Scientist: The target is a Rop family plasmid primer RNA-binding protein from Enterobacteriaceae: MKKDELKHFRKGIKDVQRMLTVAAKRLNDGRCEAAAEFMMGEAALLQKLATELRSVIEDGEQKPQ

The starting binder is this nanobody: EVQLLESGGGEVQPGGSLRLSCAASGFTISDHIMHWYRQAPGKQREWVSTILRSGSTVYASSVKGRFTISRDNAKNTLYLQMSSLRAEDTAVYYCAKMGDGDDDDYGIEYWGQGTLVTVKP

Structure prediction before any mutation:
Amino acid sequence: MKKDELKHFRKGIKDVQRMLTVAAKRLNDGRCEAAAEFMMGEAALLQKLATELRSVIEDGEQKPQ
Amino acid sequence: EVQLLESGGGEVQPGGSLRLSCAASGFTISDHIMHWYRQAPGKQREWVSTILRSGSTVYASSVKGRFTISRDNAKNTLYLQMSSLRAEDTAVYYCAKMGDGDDDDYGIEYWGQGTLVTVKP
Repeated sequence: MKKDELKHFRKGIKDVQRMLTVAAKRLNDGRCEAAAEFMMGEAALLQKLATELRSVIEDGEQKPQ
Repeated sequence: EVQLLESGGGEVQPGGSLRLSCAASGFTISDHIMHWYRQAPGKQREWVSTILRSGSTVYASSVKGRFTISRDNAKNTLYLQMSSLRAEDTAVYYCAKMGDGDDDDYGIEYWGQGTLVTVKP
């Protein structure tokens, strides 16, 4: 996997982590429905990211120069 | 100095469309998680949509399929394309920059001033 592709997925994972933190803050504030909405969106983002990663792997982990 | 300036709000009929803009200065929007929020009269501020640094997008269930978040990195501007508008979409719309801190700063670092969208009954 290319360095640029790896950096892309690392950024994506970090962004989902930060969004999960916001969901937790909504729960701590007693805004449970708002947290649930956020968590549903985060699940969709993570699924998209995982699907993209699998596609990159299927196209070949490494290509000759 | 970080600034977020929303525009494009206005009055529209049900089923109509509007495009909101948020001009950012003092930072590069593609380097940050950016959001749209809205606040209807007498209600708490409500999350609408998010665009990640990667460009991936996500929407609250109440707007999914009707609203599209996007950005123009050359203009450093965030957009919200709204269509199939309903009376319940009436609100002040805010763009928001998520904080970058390594500590427990989980909130929004900067809010725009807001732009009013009124969908007539």

How does it sit?

Colleague: Across the target's helices. Numbering sequentially along each chain, CDR2 runs past the target's Lys11, Asp15, Met19, Leu45 and Lys48. CDR1 also touches Asp15, CDR3 meets target Arg18, and the framework covers target Arg26, Glu37 and Phe38. All structures and binding outcomes here are computed, not measured. Each variant is built on the best design so far, the template, and compared with it.

Scientist: Would the T50I variant outcompete the starting design?

Colleague: No, it is predicted to lose. Thr50 in CDR2 rests against the target's Met19, and with isoleucine no reliable binding arrangement emerges. A greasier side chain might seem to suit methionine, but the added bulk or lost hydroxyl may outweigh that.

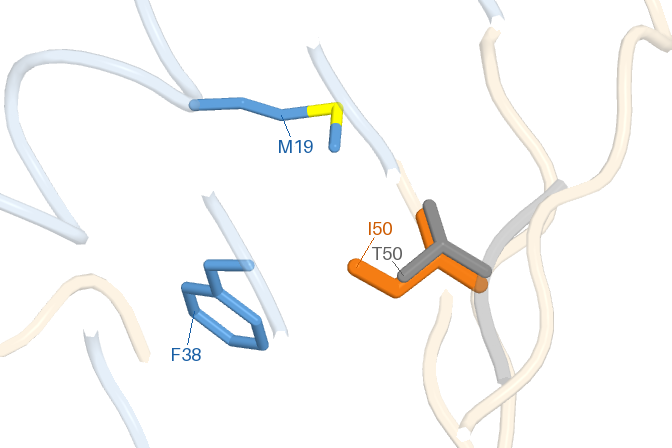
T50I, with the old side chain gray, the new one orange, and the target's Met19 and Phe38 blue. Each close-up shows one of several predicted models, with close polar atoms joined by dashes; the discussion ignores those that don't recur across predictions.

Scientist: Does R53N weaken the interaction?

Colleague: Yes, severely, in the prediction. Arg53 in CDR2 forms a salt bridge with target Asp15 and a hydrogen bond to the backbone of target Lys11. Short, neutral asparagine probably cannot replace these links, and the binder's placement becomes uncertain.

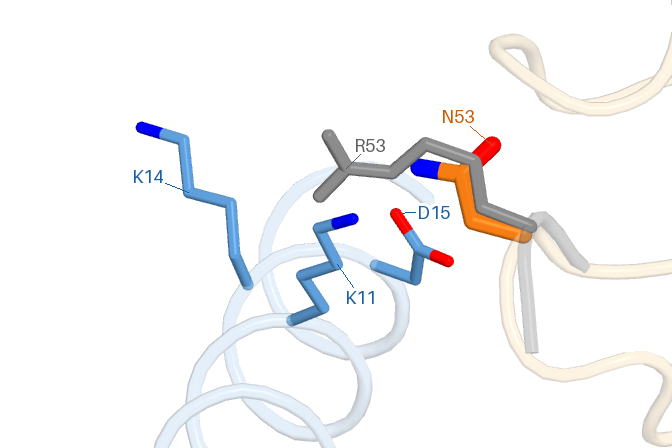
R53N laid onto the template's pose, near target Lys11, Lys14 and Asp15.

Scientist: Is I33K worth pursuing?

Colleague: No, it is expected to bind far worse. Ile33 in CDR1 leans on target Asp15, while the lysine variant has no dependable fit. Lysine could in principle pair with that aspartate, but nearby target Arg18 may repel it.

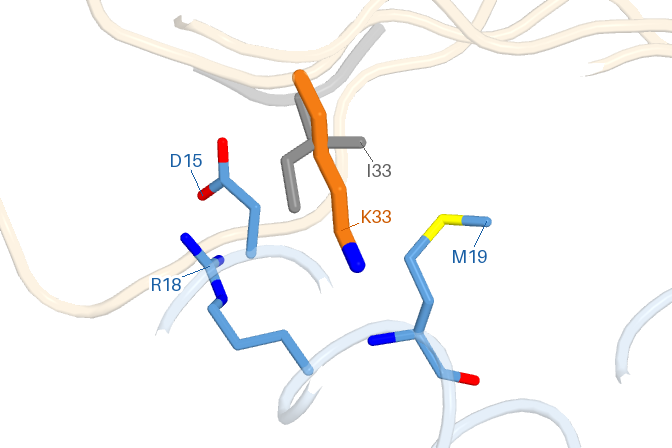
I33K beside target Asp15, Arg18 and Met19.

Scientist: Does S56L reduce binding?

Colleague: No, predicted binding increases. Ser56 in CDR2 only grazes target Leu45, whereas leucine reaches target Lys48 and Leu49, plausibly burying nonpolar surface that includes the lysine's hydrocarbon stem. This variant becomes the template.

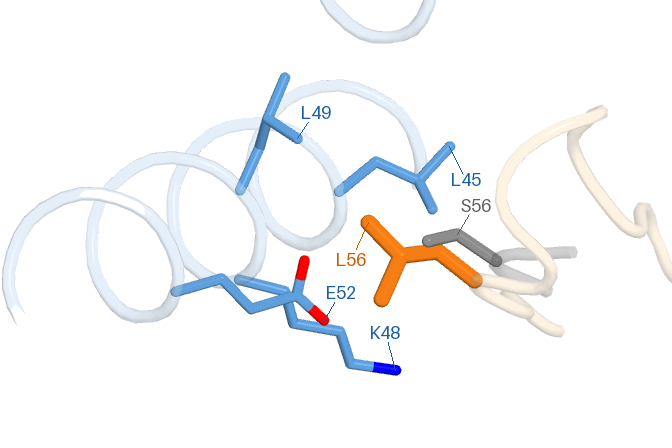
S56L beside target Leu45, Lys48, Leu49 and Glu52.

Scientist: How would you classify the effect of Y106Q?

Colleague: Modelled binding is about unchanged. Tyr106 in CDR3 touches target Thr21, and glutamine makes no lasting contact. Binder Ala60 gains contact with target Glu37, while binder Asp100 loses its salt bridge to target Arg18. The ring seems dispensable, but the template keeps it.

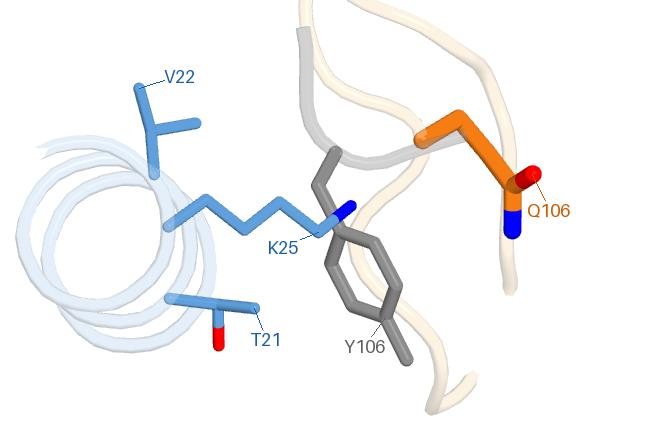
Y106Q near target Thr21, Val22 and Lys25.

Scientist: Would L56K outcompete the template?

Colleague: No, it is predicted to lose badly. Leucine's fit against target Lys48 and Leu49 gives way to an ill-defined complex. Lysine puts positive charge beside positive charge, suggesting that leucine's advantage over serine comes from hydrophobicity as well as reach.

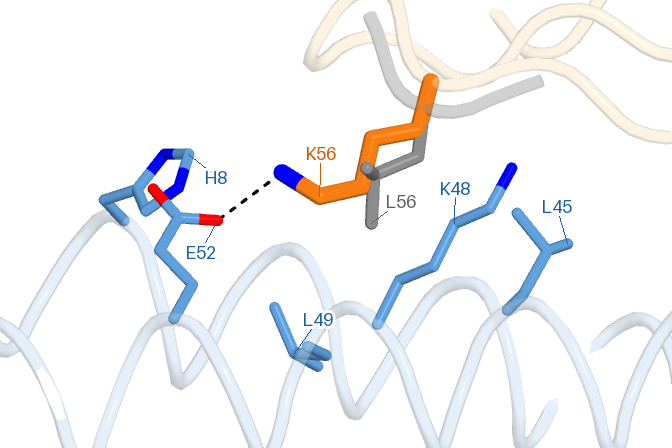
L56K near target Leu45, Lys48, Leu49 and Glu52.

Scientist: Does M98L weaken the interaction?

Colleague: Yes, the computed interaction weakens. Met98 in CDR3 lies against target Arg18 and Met19. The leucine variant cannot be placed with confidence, perhaps because its branched side chain adapts less well than flexible methionine.

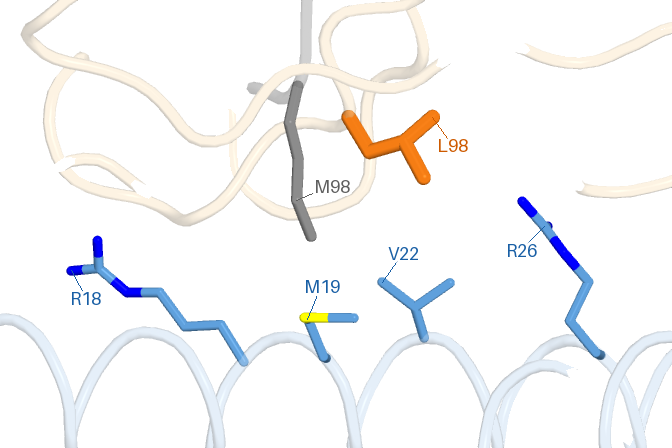
M98L near target Arg18, Met19, Val22 and Arg26.

Scientist: Is L52G worth pursuing?

Colleague: No, it is predicted to bind worse. Leu52 in CDR2 spans target Asp15 and Leu45. Glycine probably leaves a gap and loosens the loop, and no clear binding position emerges.

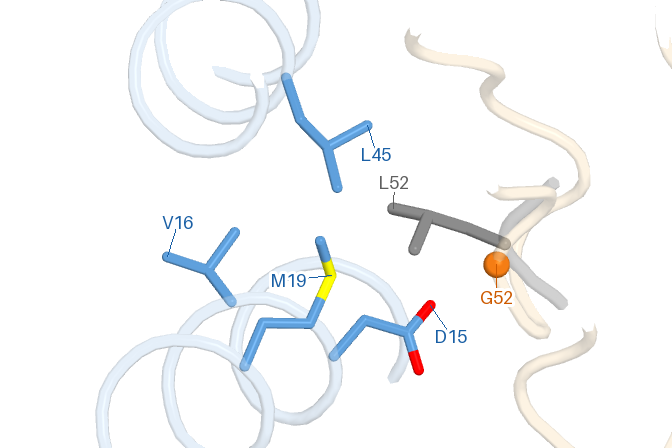
L52G beside target Asp15, Val16, Met19 and Leu45.

Scientist: Does L52I reduce binding?

Colleague: No, predicted binding rises greatly. Isoleucine touches the same target residues, Asp15 and Leu45, and binder Asp100 loses its salt bridge to target Arg18, so the contacts don't explain the gain. Branching nearer the backbone may fit more snugly. L52I joins S56L in the template.

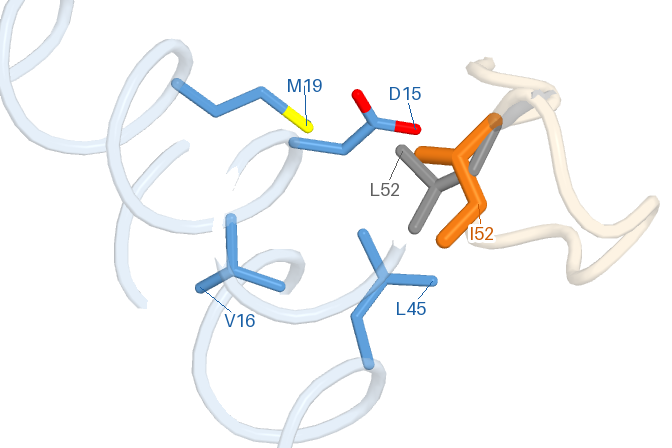
L52I beside target Asp15, Val16, Met19 and Leu45.

Scientist: With D100V, is binding increased, decreased or unchanged?

Colleague: Decreased, by prediction. Asp100 in CDR3 only brushes target Arg18 in this template, and valine makes fuller contact with it. A negative charge near that arginine may be worth more than the packing, even without a steady salt bridge.

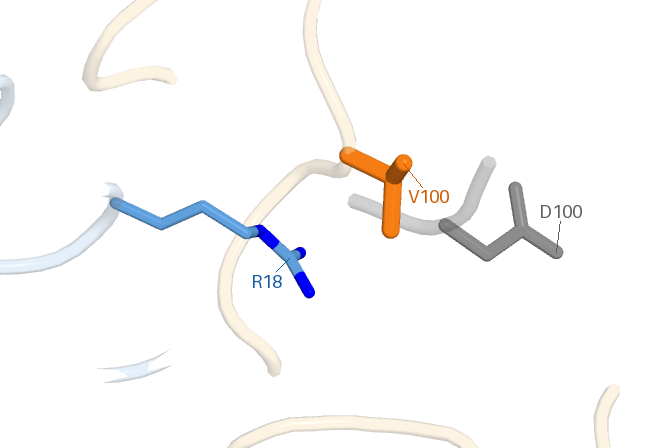
D100V beside target Arg18.

Scientist: Would E109D outcompete the template?

Colleague: Plausibly not; they are predicted to be evenly matched. Neither acid at this CDR3 position keeps hold of the target, which may be why shortening it matters little. Glu109 stays.

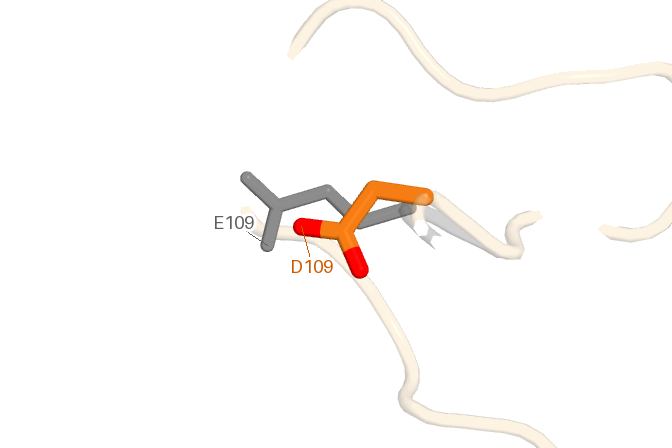
E109D, with no target residue close enough to draw.

Scientist: Does R53Y weaken the interaction?

Colleague: Yes, the modelled interaction is weaker. Tyrosine still touches target Lys11, and its backbone still bonds to target Asp15, but the salt bridge and the hydrogen bond to Lys11 disappear. A new contact between binder Ser54 and target His8 apparently cannot compensate. The loss is milder than with asparagine, perhaps because the ring preserves some packing.

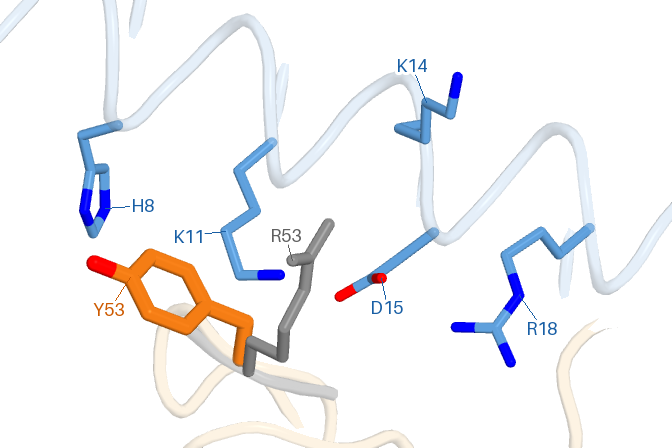
R53Y near target His8, Lys11, Asp15 and Arg18.

Scientist: Is M98Y worth pursuing?

Colleague: No, it is expected to bind far worse. Binder Met98 now contacts target Arg18, Met19 and Val22. Tyrosine keeps Val22 but trades the others for target Phe38 and Arg26, hydrogen-bonding to the latter, while binder Glu109 gains a salt bridge to target Arg31. Taken with the leucine result, this suggests the site prefers a slender, flexible chain.

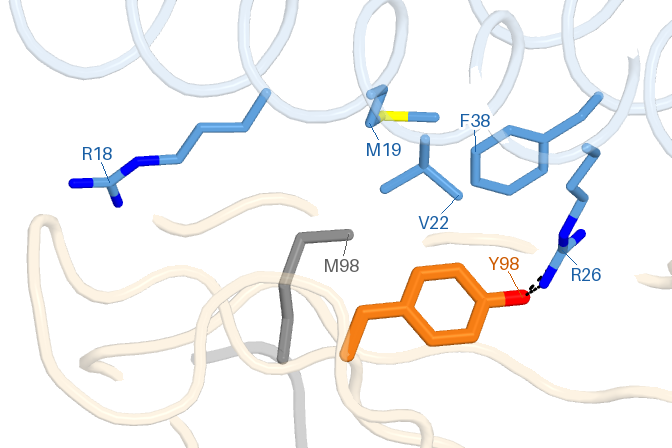
M98Y among target Arg18, Met19, Val22, Arg26 and Phe38.

Scientist: Does V58A reduce binding?

Colleague: No, computed binding improves. Val58 in CDR2 meets target Gly41, Ala44 and Leu45, and alanine keeps Gly41 and Leu45. Target Arg18 regains its salt bridge with binder Asp100 and loses contact with binder Met98. A lone methyl may let the binder settle better against the helix. V58A enters the template.

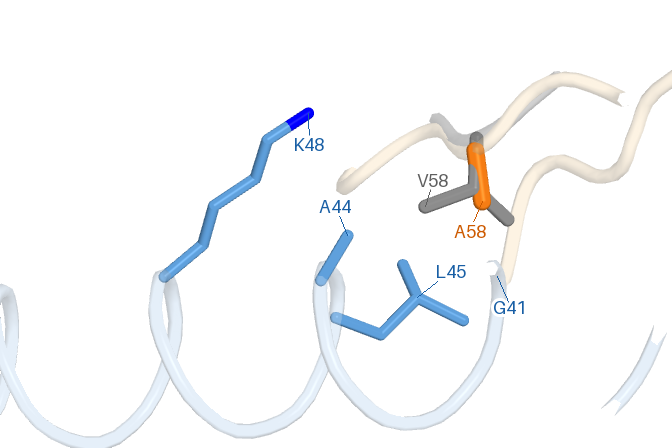
V58A facing target Gly41, Ala44, Leu45 and Lys48.

Scientist: How would you classify the effect of A58M?

Colleague: Predicted binding decreases. Methionine adds contacts with target Met19, Phe38 and Glu42, but its neighbours rearrange. Binder Ile52, Leu56 and Met98 gain contacts, while binder Ile33, Trp47 and Thr50 lose target Arg18, Gly41 and Met19, respectively. As with valine, the extra bulk may disturb the surrounding fit.

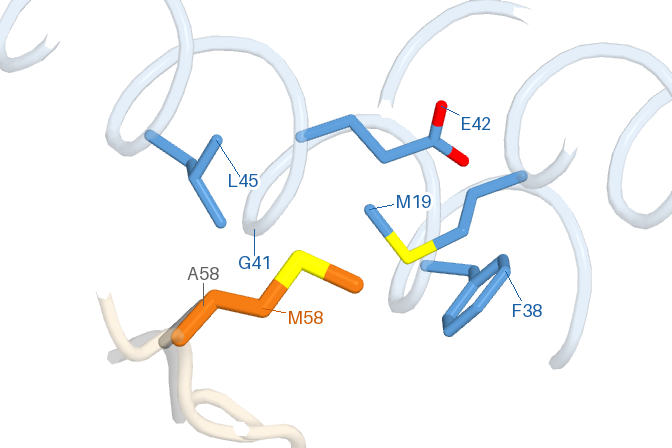
A58M among target Met19, Phe38, Gly41, Glu42 and Leu45.

Scientist: Would I33N outcompete the template?

Colleague: No, it is predicted to fall far behind. Binder Ile33 now covers target Asp15, Arg18 and Met19. Asparagine keeps only Asp15, adding a hydrogen bond to its backbone. CDR3 gains contacts with target Arg18 and Thr21 but loses target Met19 and its backbone bonds to target Arg26 and Arg31. Since lysine also fares badly, this position probably needs nonpolar packing.

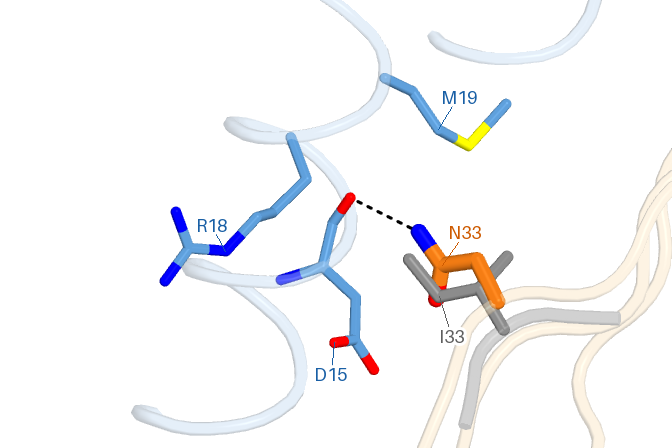
I33N beside target Asp15, Arg18 and Met19.

Scientist: Does H35Y weaken the interaction?

Colleague: Yes, sharply, as modelled. Both rings at this CDR1 position touch target Phe38. With tyrosine, however, binder Ile33 loses target Arg18, and binder Met98 leaves target Met19 and Val22 for Arg18. Although binder Tyr106 picks up target Thr21, the larger ring may be wedging the central packing apart.

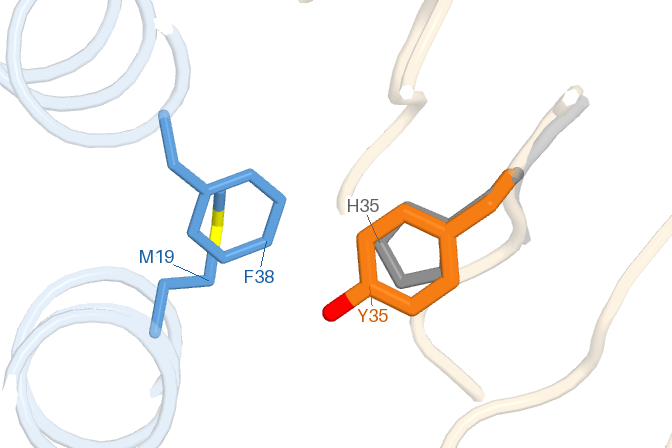
H35Y beside target Met19 and Phe38.

Scientist: Which design comes out best overall?

Colleague: S56L+L52I+V58A, with a confidently modelled interface and far better predicted binding than the start: EVQLLESGGGEVQPGGSLRLSCAASGFTISDHIMHWYRQAPGKQREWVSTIIRSGLTAYASSVKGRFTISRDNAKNTLYLQMSSLRAEDTAVYYCAKMGDGDDDDYGIEYWGQGTLVTVKP

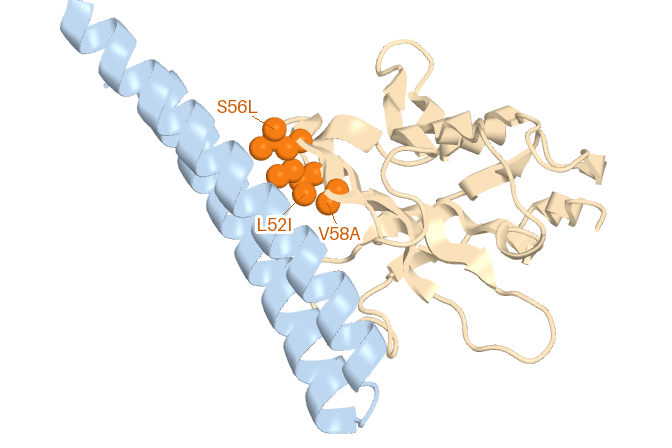
The final complex, with the target pale blue, the binder pale orange, and the side chains changed by S56L+L52I+V58A as orange spheres.

Scientist: What does this target want from a binder?

Colleague: The predictions favor carefully sized nonpolar side chains in CDR2: isoleucine at 52 against target Asp15 and Leu45, leucine at 56 against target Lys48 and Leu49, and alanine at 58 opposite target Gly41. They favor keeping binder Ile33, His35, Thr50 and Met98 around target Met19 and Phe38, with binder Arg53 and Asp100 matching the charges of target Asp15 and Arg18. Framework Tyr37, Trp47 and Ser61 also make contact, though no variant tests them.

They argue against polar replacements at binder position 33, lysine at 56, glycine at 52, removing the charge at 53 or 100, and bulkier or more branched side chains at 35, 50, 58 or 98. Extra contacts alone are a poor guide to predicted binding here, especially when they displace existing ones.